Substitutions in a nanobody against a valyl-tRNA synthetase tRNA-binding arm

A lone tyrosine stands out on this target's helical binding face, among leucines bordered by arginines and lysines. The target is a bacterial valyl-tRNA synthetase tRNA-binding arm domain-containing protein, possibly just one domain of it. All structures and binding changes here were computed, and none was checked by experiment.

Target sequence: MPLRELAAELYRLTRKVEDLEKRLAALGSAPSPERTTLEAELFQAKKDRDHLRKVLEAKKEKPLV

Starting nanobody: EVQLVESGGGLVQAGDSLRLSCTASGRTSGIELMAWFRQAPGKEREFVSVILWNGVETDYADSVRGRFSISADSAKNTVYLQMNSLKPEDTAVYYCAVIMDELDEEYGVEEFIIHWGQGTQVTVSS

Backbone model:
């Protein structure tokens, strides 16, 4: 994975997590279909971000030969 | 918290060069990537260039590859963007960004945080 793609995806996903957290906070704690959808999106966005973190760590361990 | 201070923007003519700087200060441990983004009027913020923090790997958007060069001086916590052969299409506010690791003690995993600079205006006249 090229570094530009990794960086772009990490920035996109990190911003997405922040936006989803803000939207959930504004929605309040009452159950609703919208809340359930946002929680699922947040969970998936965090999982995707954490996967890309592992890709980044692999790049740091490789010599650039 | 980390603070980012950008500098080096200005008004230039097509074909000119500029060098942007971004200096990180404060809590700088955990920086993983430093990047430049830009936002032209009426457009979304777009990726320009990235450097792996210890300065070993770099990459660029296709629109600037061969014209722009990113480098770092880790002793000064500073990243540079050398912009050559500037075109009117390069006119934008340029933002420095860092992605940092921070340990999330609740889950025992590191969590990425993005910090942005305030932006520096680059204007390229024809």
């Amino acid at each position: 994975m090229p570094l530009r793609e990794l960086a772009a995806e990490l920035y996109r996903l990190t911003r997405k997590v922040e936006d989803l957290e803000k939207r959930l906070a504004a929605l309040g704690s009452a159950p609703s279909p919208e809340r359930t959808t946002l929680e699922a999106e947040l969970f998936q966005a965090k999982k995707d971000r954490d996967h890309l973190r592992k890709v980044l760590e692999a790049k740091k361990e490789k010599p650039l030969v | 918290e980390v603070q980012l201070v950008e500098s080096g923007g200005g008004l230039v003519q097509a074909g000119d060069s500029l060098r942007l700087s971004c200096t990180a200060s404060g809590r700088t441990s955990g920086i993983e990537l430093m990047a430049w983004f830009r936002q032209a009027p009426g457009k979304e913020r777009e990726f320009v260039s990235v450097i792996l923090w210890n300065g070993v790997e770099t990459d660029y958007a296709d629109s600037v590859r061969g014209r722009f060069s990113i480098s770092a001086d880790s002793a000064k916590n500073t990243v540079y963007l050398q912009m050559n052969s500037l075109k009117p299409e390069d006119t934008a506010v340029y933002y420095c960004a860092v992605i940092m690791d921070e340990l999330d003690e609740e889950y025992g995993v590191e969590e990425f945080i993005i910090h942005w600079g305030q932006g520096t205006q680059v204007t390229v006249s024809s």

Numbering runs sequentially along each chain, without an antibody scheme. That tyrosine, target Tyr11, initially lay against binder Phe37 and Ile114. Each step altered the template, meaning the best design so far, and was compared with it.

Step 1. Binder Asp59 to Lys with Glu110 to Arg was predicted to be a large regression from the template. In CDR2, Asp59 had hydrogen-bonded to the backbone of target Leu3 and Arg4 and formed a salt bridge with Arg4. In CDR3, Glu110 had paired with target Arg53. The variant had no reliable docking position. Putting positive charges opposite two arginines plausibly caused repulsion, though the two effects could not be separated.

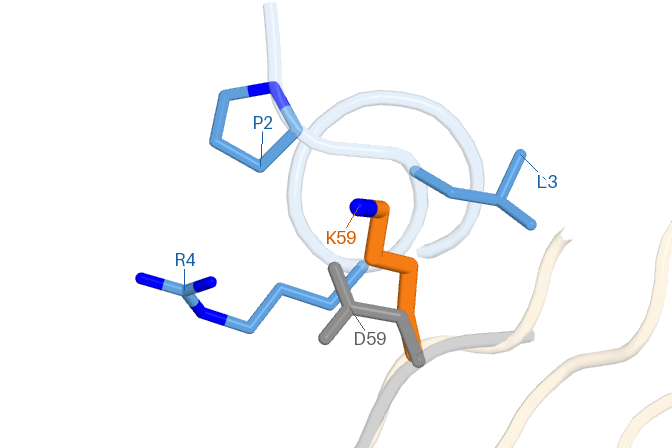
Asp59 to Lys, overlaid on the template's pose near target Pro2, Leu3 and Arg4, with the old side chain gray, the new one orange and the target's residues blue. In every panel, a dashed line is a polar contact in that particular model; the description keeps to bonds found in a majority of the models.

Step 2. The binder was altered by Asp59 to Glu alone, and its predicted grip was greatly loosened. No trustworthy pose emerged, even though the charge was preserved. Glutamate is one methylene longer, so I infer that it could not place its carboxylate where aspartate had met the backbone of target Leu3 and Arg4.

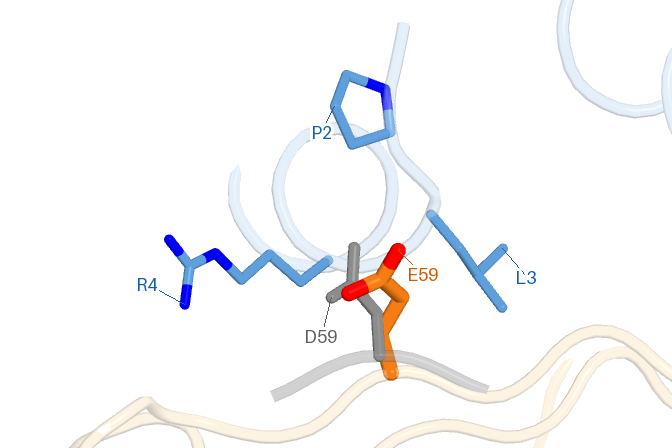
Asp59 to Glu, beside target Pro2, Leu3 and Arg4.

Step 3. All told, the Thr58 to Phe variant was expected to bind about as well as the template. This CDR2 position only grazed target Leu3 with either side chain, so the ring gained little. Binder Asp59 lost its hydrogen bond to the Leu3 backbone at no evident cost. The template stayed.

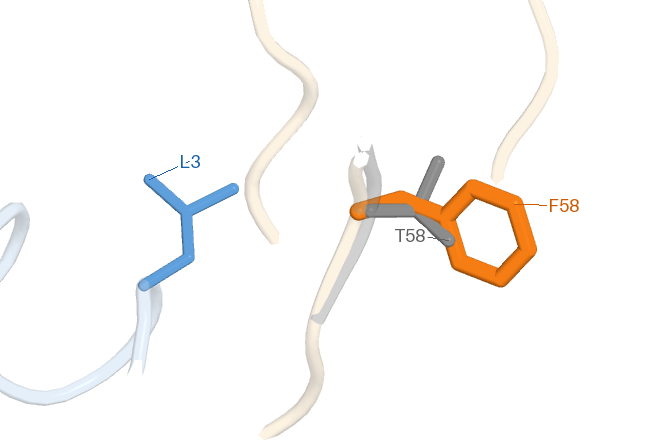
Thr58 to Phe, shown with target Leu3.

Step 4. For Glu32 to Met, the computed verdict was inconsequential. This CDR1 glutamate had rested on target Leu56 and formed a salt bridge with Lys60, but also sat near the like charge of target Glu57. Methionine lay against all three. Losing an attraction and a repulsion together may have evened out, and the substitution was not kept.

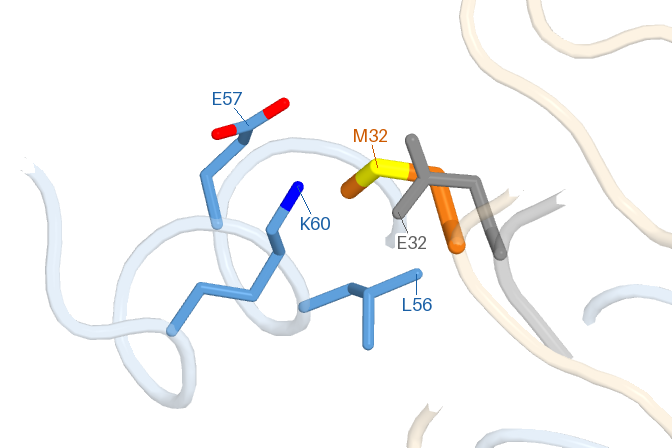
Glu32 to Met, with target Leu56, Glu57 and Lys60.

Step 5. Per the model, Val56 to Ile with Asp101 to Gly probably left recognition of the target intact. In CDR2, isoleucine touched target Leu64 as valine had. In CDR3, glycine gave up a salt bridge with target Arg53 but escaped the nearby charge of target Glu57. Binder Glu32 picked up Arg53, perhaps compensating, while binder Glu110 lost its backbone hydrogen bond to that arginine. Neither substitution was kept.

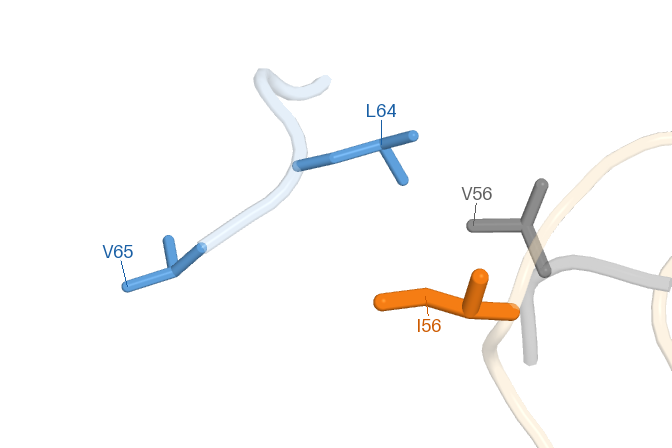
Val56 to Ile, near target Leu64 and Val65.

Step 6. Val50 to Tyr came out as a large predicted regression. The CDR2 valine had fitted against target Leu3 and Ala7, whereas the tyrosine variant could not be placed with confidence. An alanine lets a partner come very close to the helix, and there was probably no room for an aromatic ring.

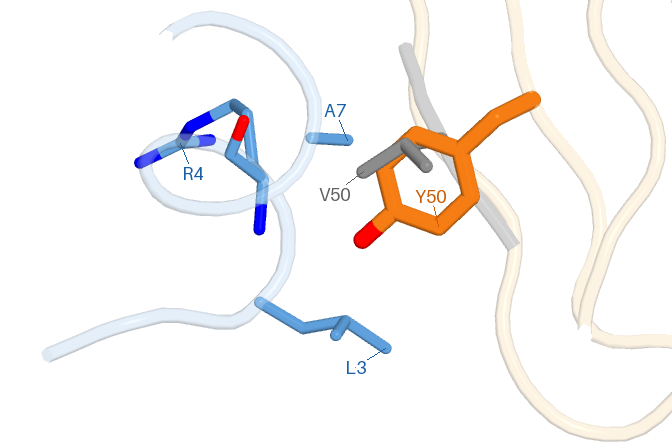
Val50 to Tyr, facing target Leu3, Arg4 and Ala7.

Step 7. With Leu33 to Tyr and Val56 to Asp, the binder's modelled grip was loosened. Leu33 in CDR1 had contacted target Ala7 and Leu56, and Val56 had touched target Leu64. The variant's pose was uncertain. Either crowding by the tyrosine or a charge beside a leucine could have been responsible.

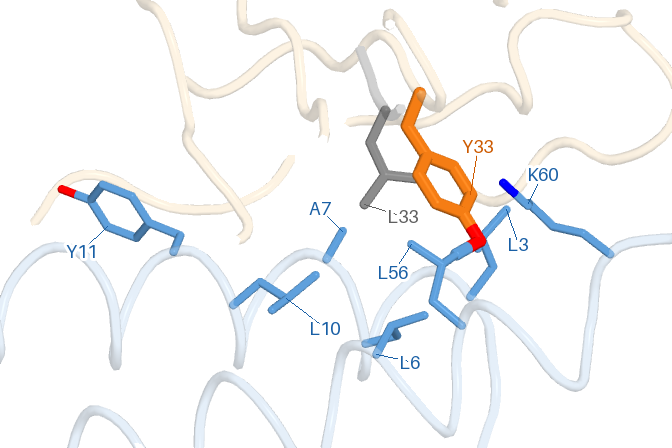
Leu33 to Tyr, among target Leu3, Leu6, Ala7, Leu10, Tyr11, Leu56 and Lys60.

Step 8. The variant combining Val50 to Trp with Phe112 to Met was predicted to bind far more weakly. Val50 had met target Leu3 and Ala7, and Phe112 in CDR3 had nestled among target Leu10, Arg49, Arg53 and Leu56. No dependable pose remained. Given step 6, bulk at binder position 50 was a reasonable suspect, but methionine's share was unknown.

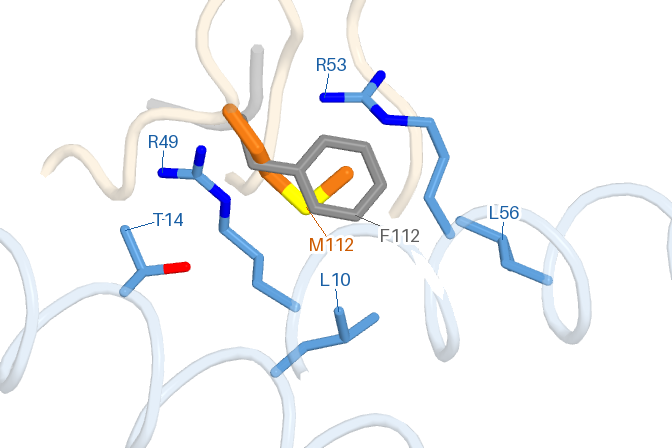
Phe112 to Met, overlaid on the template's pose with target Leu10, Thr14, Arg49, Arg53 and Leu56.

Step 9. The computed verdict on Asp59 to Asn was detrimental. Asparagine kept roughly the size of aspartate but lacked its charge, and the model found no convincing pose. The drop was smaller than with glutamate. Together these suggested that the site at target Leu3 and Arg4 preferred both a short reach and a negative charge.

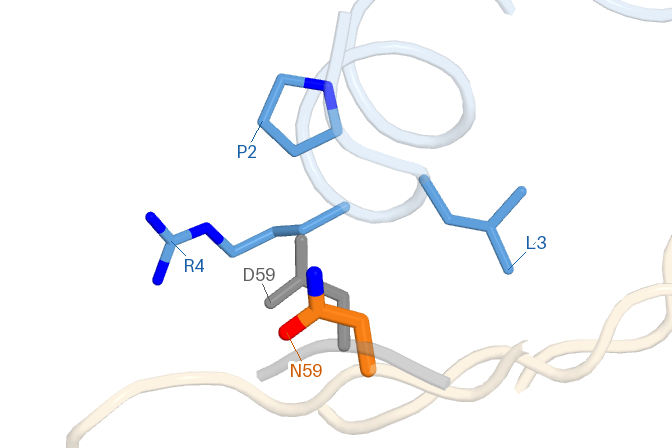
Asp59 to Asn, next to target Pro2, Leu3 and Arg4.

Step 10. According to the model, Glu32 to Gly with Glu110 to Leu probably enhanced recognition. The two glutamates' salt bridges, to target Lys60 and Arg53 respectively, disappeared. Gly32 only brushed target Leu56, and Leu110 made no lasting contact. Elsewhere, binder Leu33 reached target Leu6, framework Glu44 paired with target Arg15, and Phe112 traded target Arg49 for Leu52. Binder Val56 left target Leu64, and Asp101 lost its bridge to Arg53. The benefit may have come from this resettling, and neither substitution could be credited alone. Both entered the template.

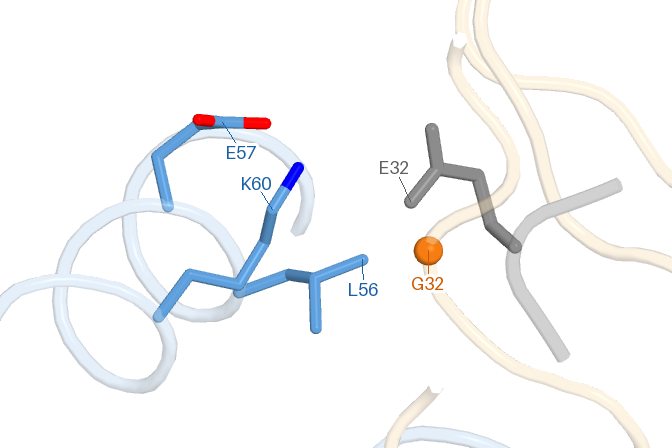
Glu32 to Gly, alongside target Leu56, Glu57 and Lys60.

Step 11. Leu33 to Ala with Ile114 to Val was a large predicted regression from the new template. Leu33 had contacted target Leu3, Leu6 and Leu56, while Ile114 in CDR3 had covered target Leu10 and Tyr11. Neither smaller residue held a contact, and the binder shifted. Its Glu44 and Glu111 lost salt bridges to target Arg15 and Arg49, although Asp101 gained one to target Lys60. Trimming both side chains may have left too little nonpolar contact to hold the pose.

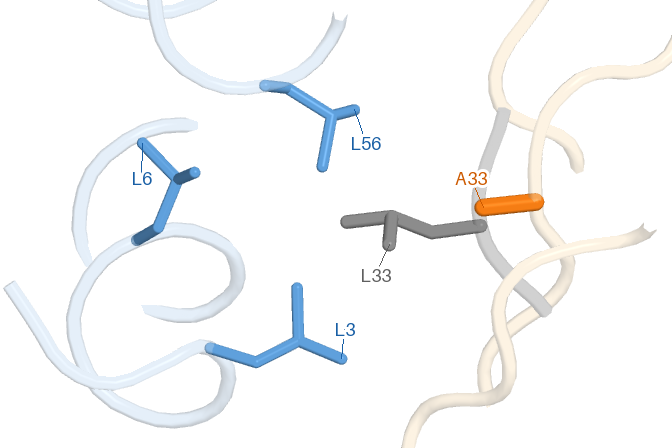
Leu33 to Ala, with target Leu3, Leu6 and Leu56.

Step 12. The binder was altered by Gly32 to Ile and Asp101 to Tyr, which loosened its predicted grip. Isoleucine settled on target Leu56, which glycine had hardly reached. Tyrosine replaced a repulsion from target Glu57 with a hydrogen bond and also leaned on target Arg53. These local contacts looked favorable and did not explain the result. The cost may have been farther off, where binder Leu33 lost target Leu6 and Glu44 lost target Arg15.

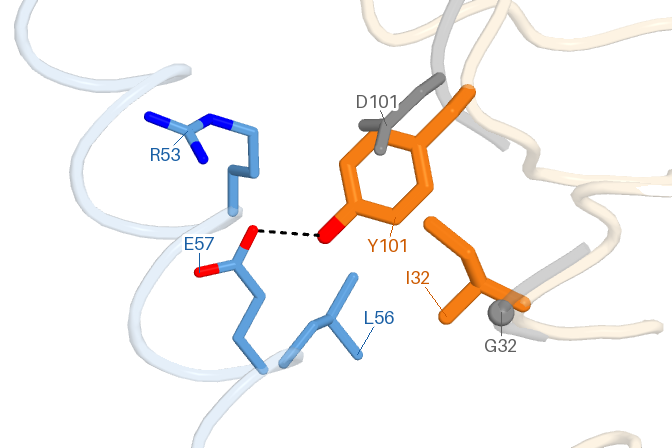
Asp101 to Tyr and Gly32 to Ile, with target Arg53, Leu56 and Glu57.

Step 13. All told, the variant with only Leu33 to Ala was expected to bind more strongly. Alanine gave up target Leu3 and Leu6 and just skimmed Leu56, but binder Leu52 in CDR2 now lay against target Leu56, Lys59 and Lys60. The smaller side chain probably let that loop move in. This also implicated Ile114 to Val in the step 11 loss, at least in combination with Ala33. The alanine joined the template.

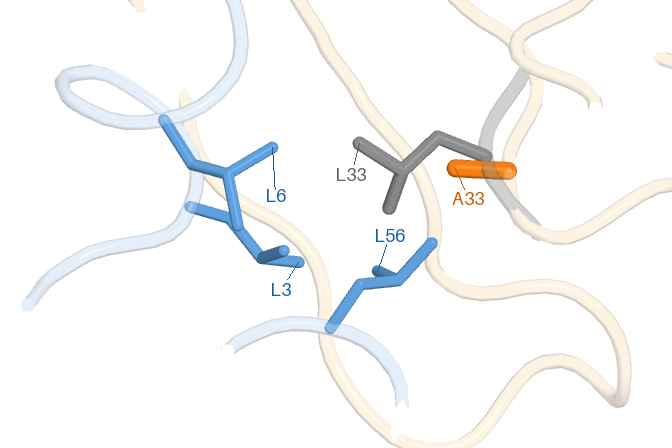
Leu33 to Ala on its own, with target Leu3, Leu6 and Leu56.

Step 14. Gly32 to Phe with Leu110 to Asp was computed to be inconsequential. Phenylalanine, reaching much farther than glycine, covered target Leu56, Lys59 and Lys60, exactly the contacts binder Leu52 now lost, so it may just have swapped one hydrophobic cover for another. Leu110 had only grazed target Arg53, while Asp110 paired with target Lys60 but sat near the like charge of Glu57. The template was retained.

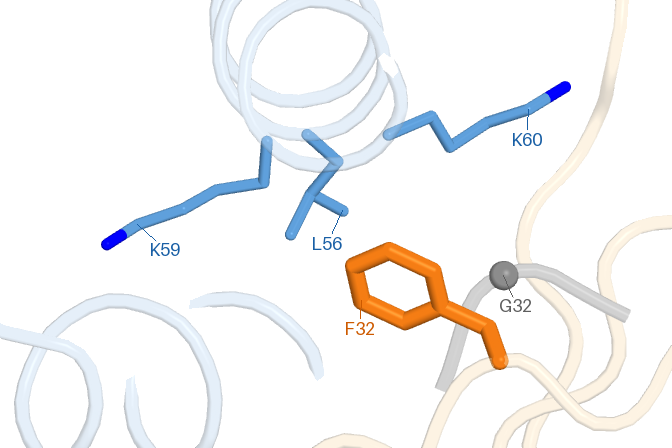
Gly32 to Phe, by target Leu56, Lys59 and Lys60.

Step 15. Per the model, Val56 to Asp probably left recognition unchanged. Aspartate dropped valine's contact with target Leu64, which suggested that this peripheral contact mattered little. That made the tyrosine the likelier cause in step 7, although the template had changed since. Valine stayed.

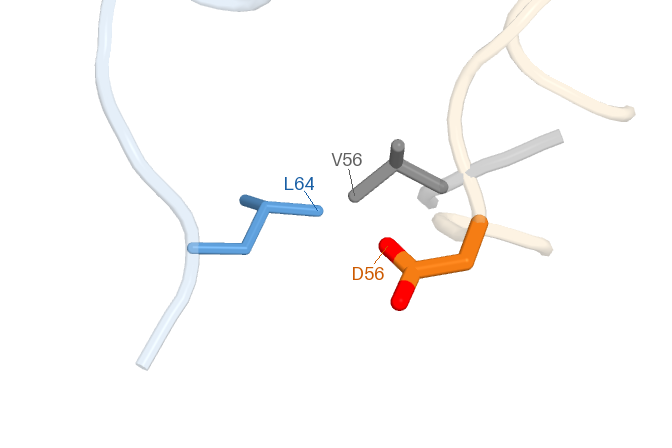
Val56 to Asp, shown with target Leu64.

Step 16. Phe112 to Leu was a predicted improvement on the template. Leucine kept the ring's contacts with target Leu10, Leu52, Arg53 and Leu56. It no longer packed against target Arg49, but held it through a hydrogen bond between the two backbones. Binder Asp104 gained a salt bridge with target Lys46, and Phe37 took over from Val50 on target Ala7. A smaller hydrophobic residue may have let CDR3 sit more snugly, and the substitution was kept.

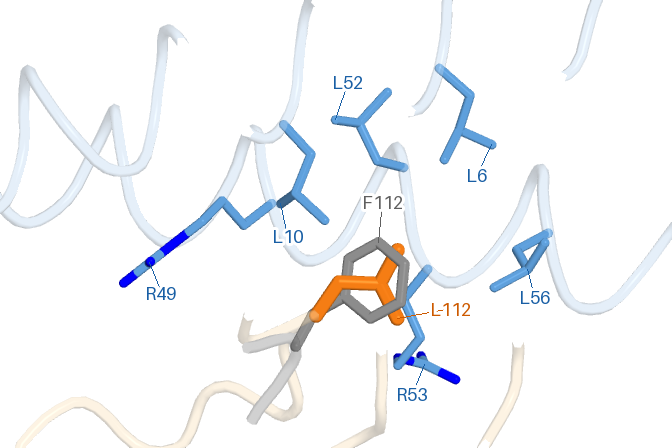
Phe112 to Leu, among target Leu6, Leu10, Arg49, Leu52, Arg53 and Leu56.

The step 16 design was the best overall, carrying Glu32 to Gly, Leu33 to Ala, Glu110 to Leu and Phe112 to Leu. It was predicted to bind far better than the starting nanobody, with a confidently modelled interface.

Final nanobody: EVQLVESGGGLVQAGDSLRLSCTASGRTSGIGAMAWFRQAPGKEREFVSVILWNGVETDYADSVRGRFSISADSAKNTVYLQMNSLKPEDTAVYYCAVIMDELDEEYGVLELIIHWGQGTQVTVSS

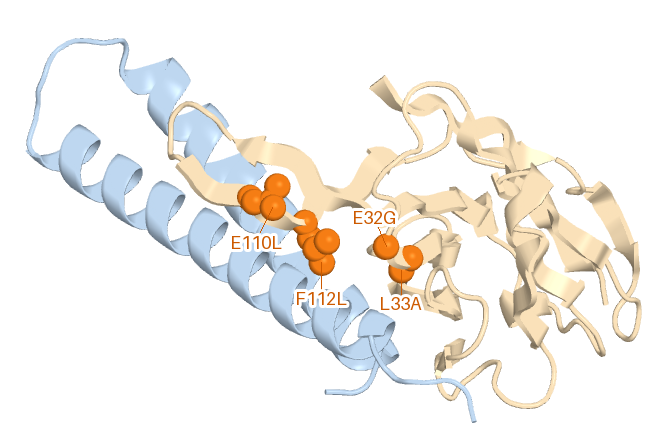
The whole final complex, with the target pale blue, the binder pale orange and the side chains that differ from the start as orange spheres.

The predictions favored nonpolar side chains that fitted this helical face without crowding it. On the binder, that meant leucine at 112 among the target's leucines, isoleucine at 114 over target Leu10 and Tyr11, and a compact valine at 50 beside target Leu3. Alanine at 33 was preferred too, apparently letting binder Leu52 reach target Leu56, Lys59 and Lys60. Framework Phe37, Glu44, Arg45 and Trp116 surrounded target Tyr11.

Among polar residues, the clearest predicted preference was for aspartate at binder position 59, against target Leu3 and Arg4. Other binder acids met the basic rim: Glu44 with target Arg15, Glu57 with Lys59, Asp104 with Lys46, and Glu111 with Lys46 and Arg49. Salt bridges from binder positions 32 and 110 appeared dispensable, and positions 56 and 58 tolerated the single substitutions tried. The predictions argued against replacing Asp59, putting aromatics at 50 and probably 33, or shortening Ile114 alongside Ala33.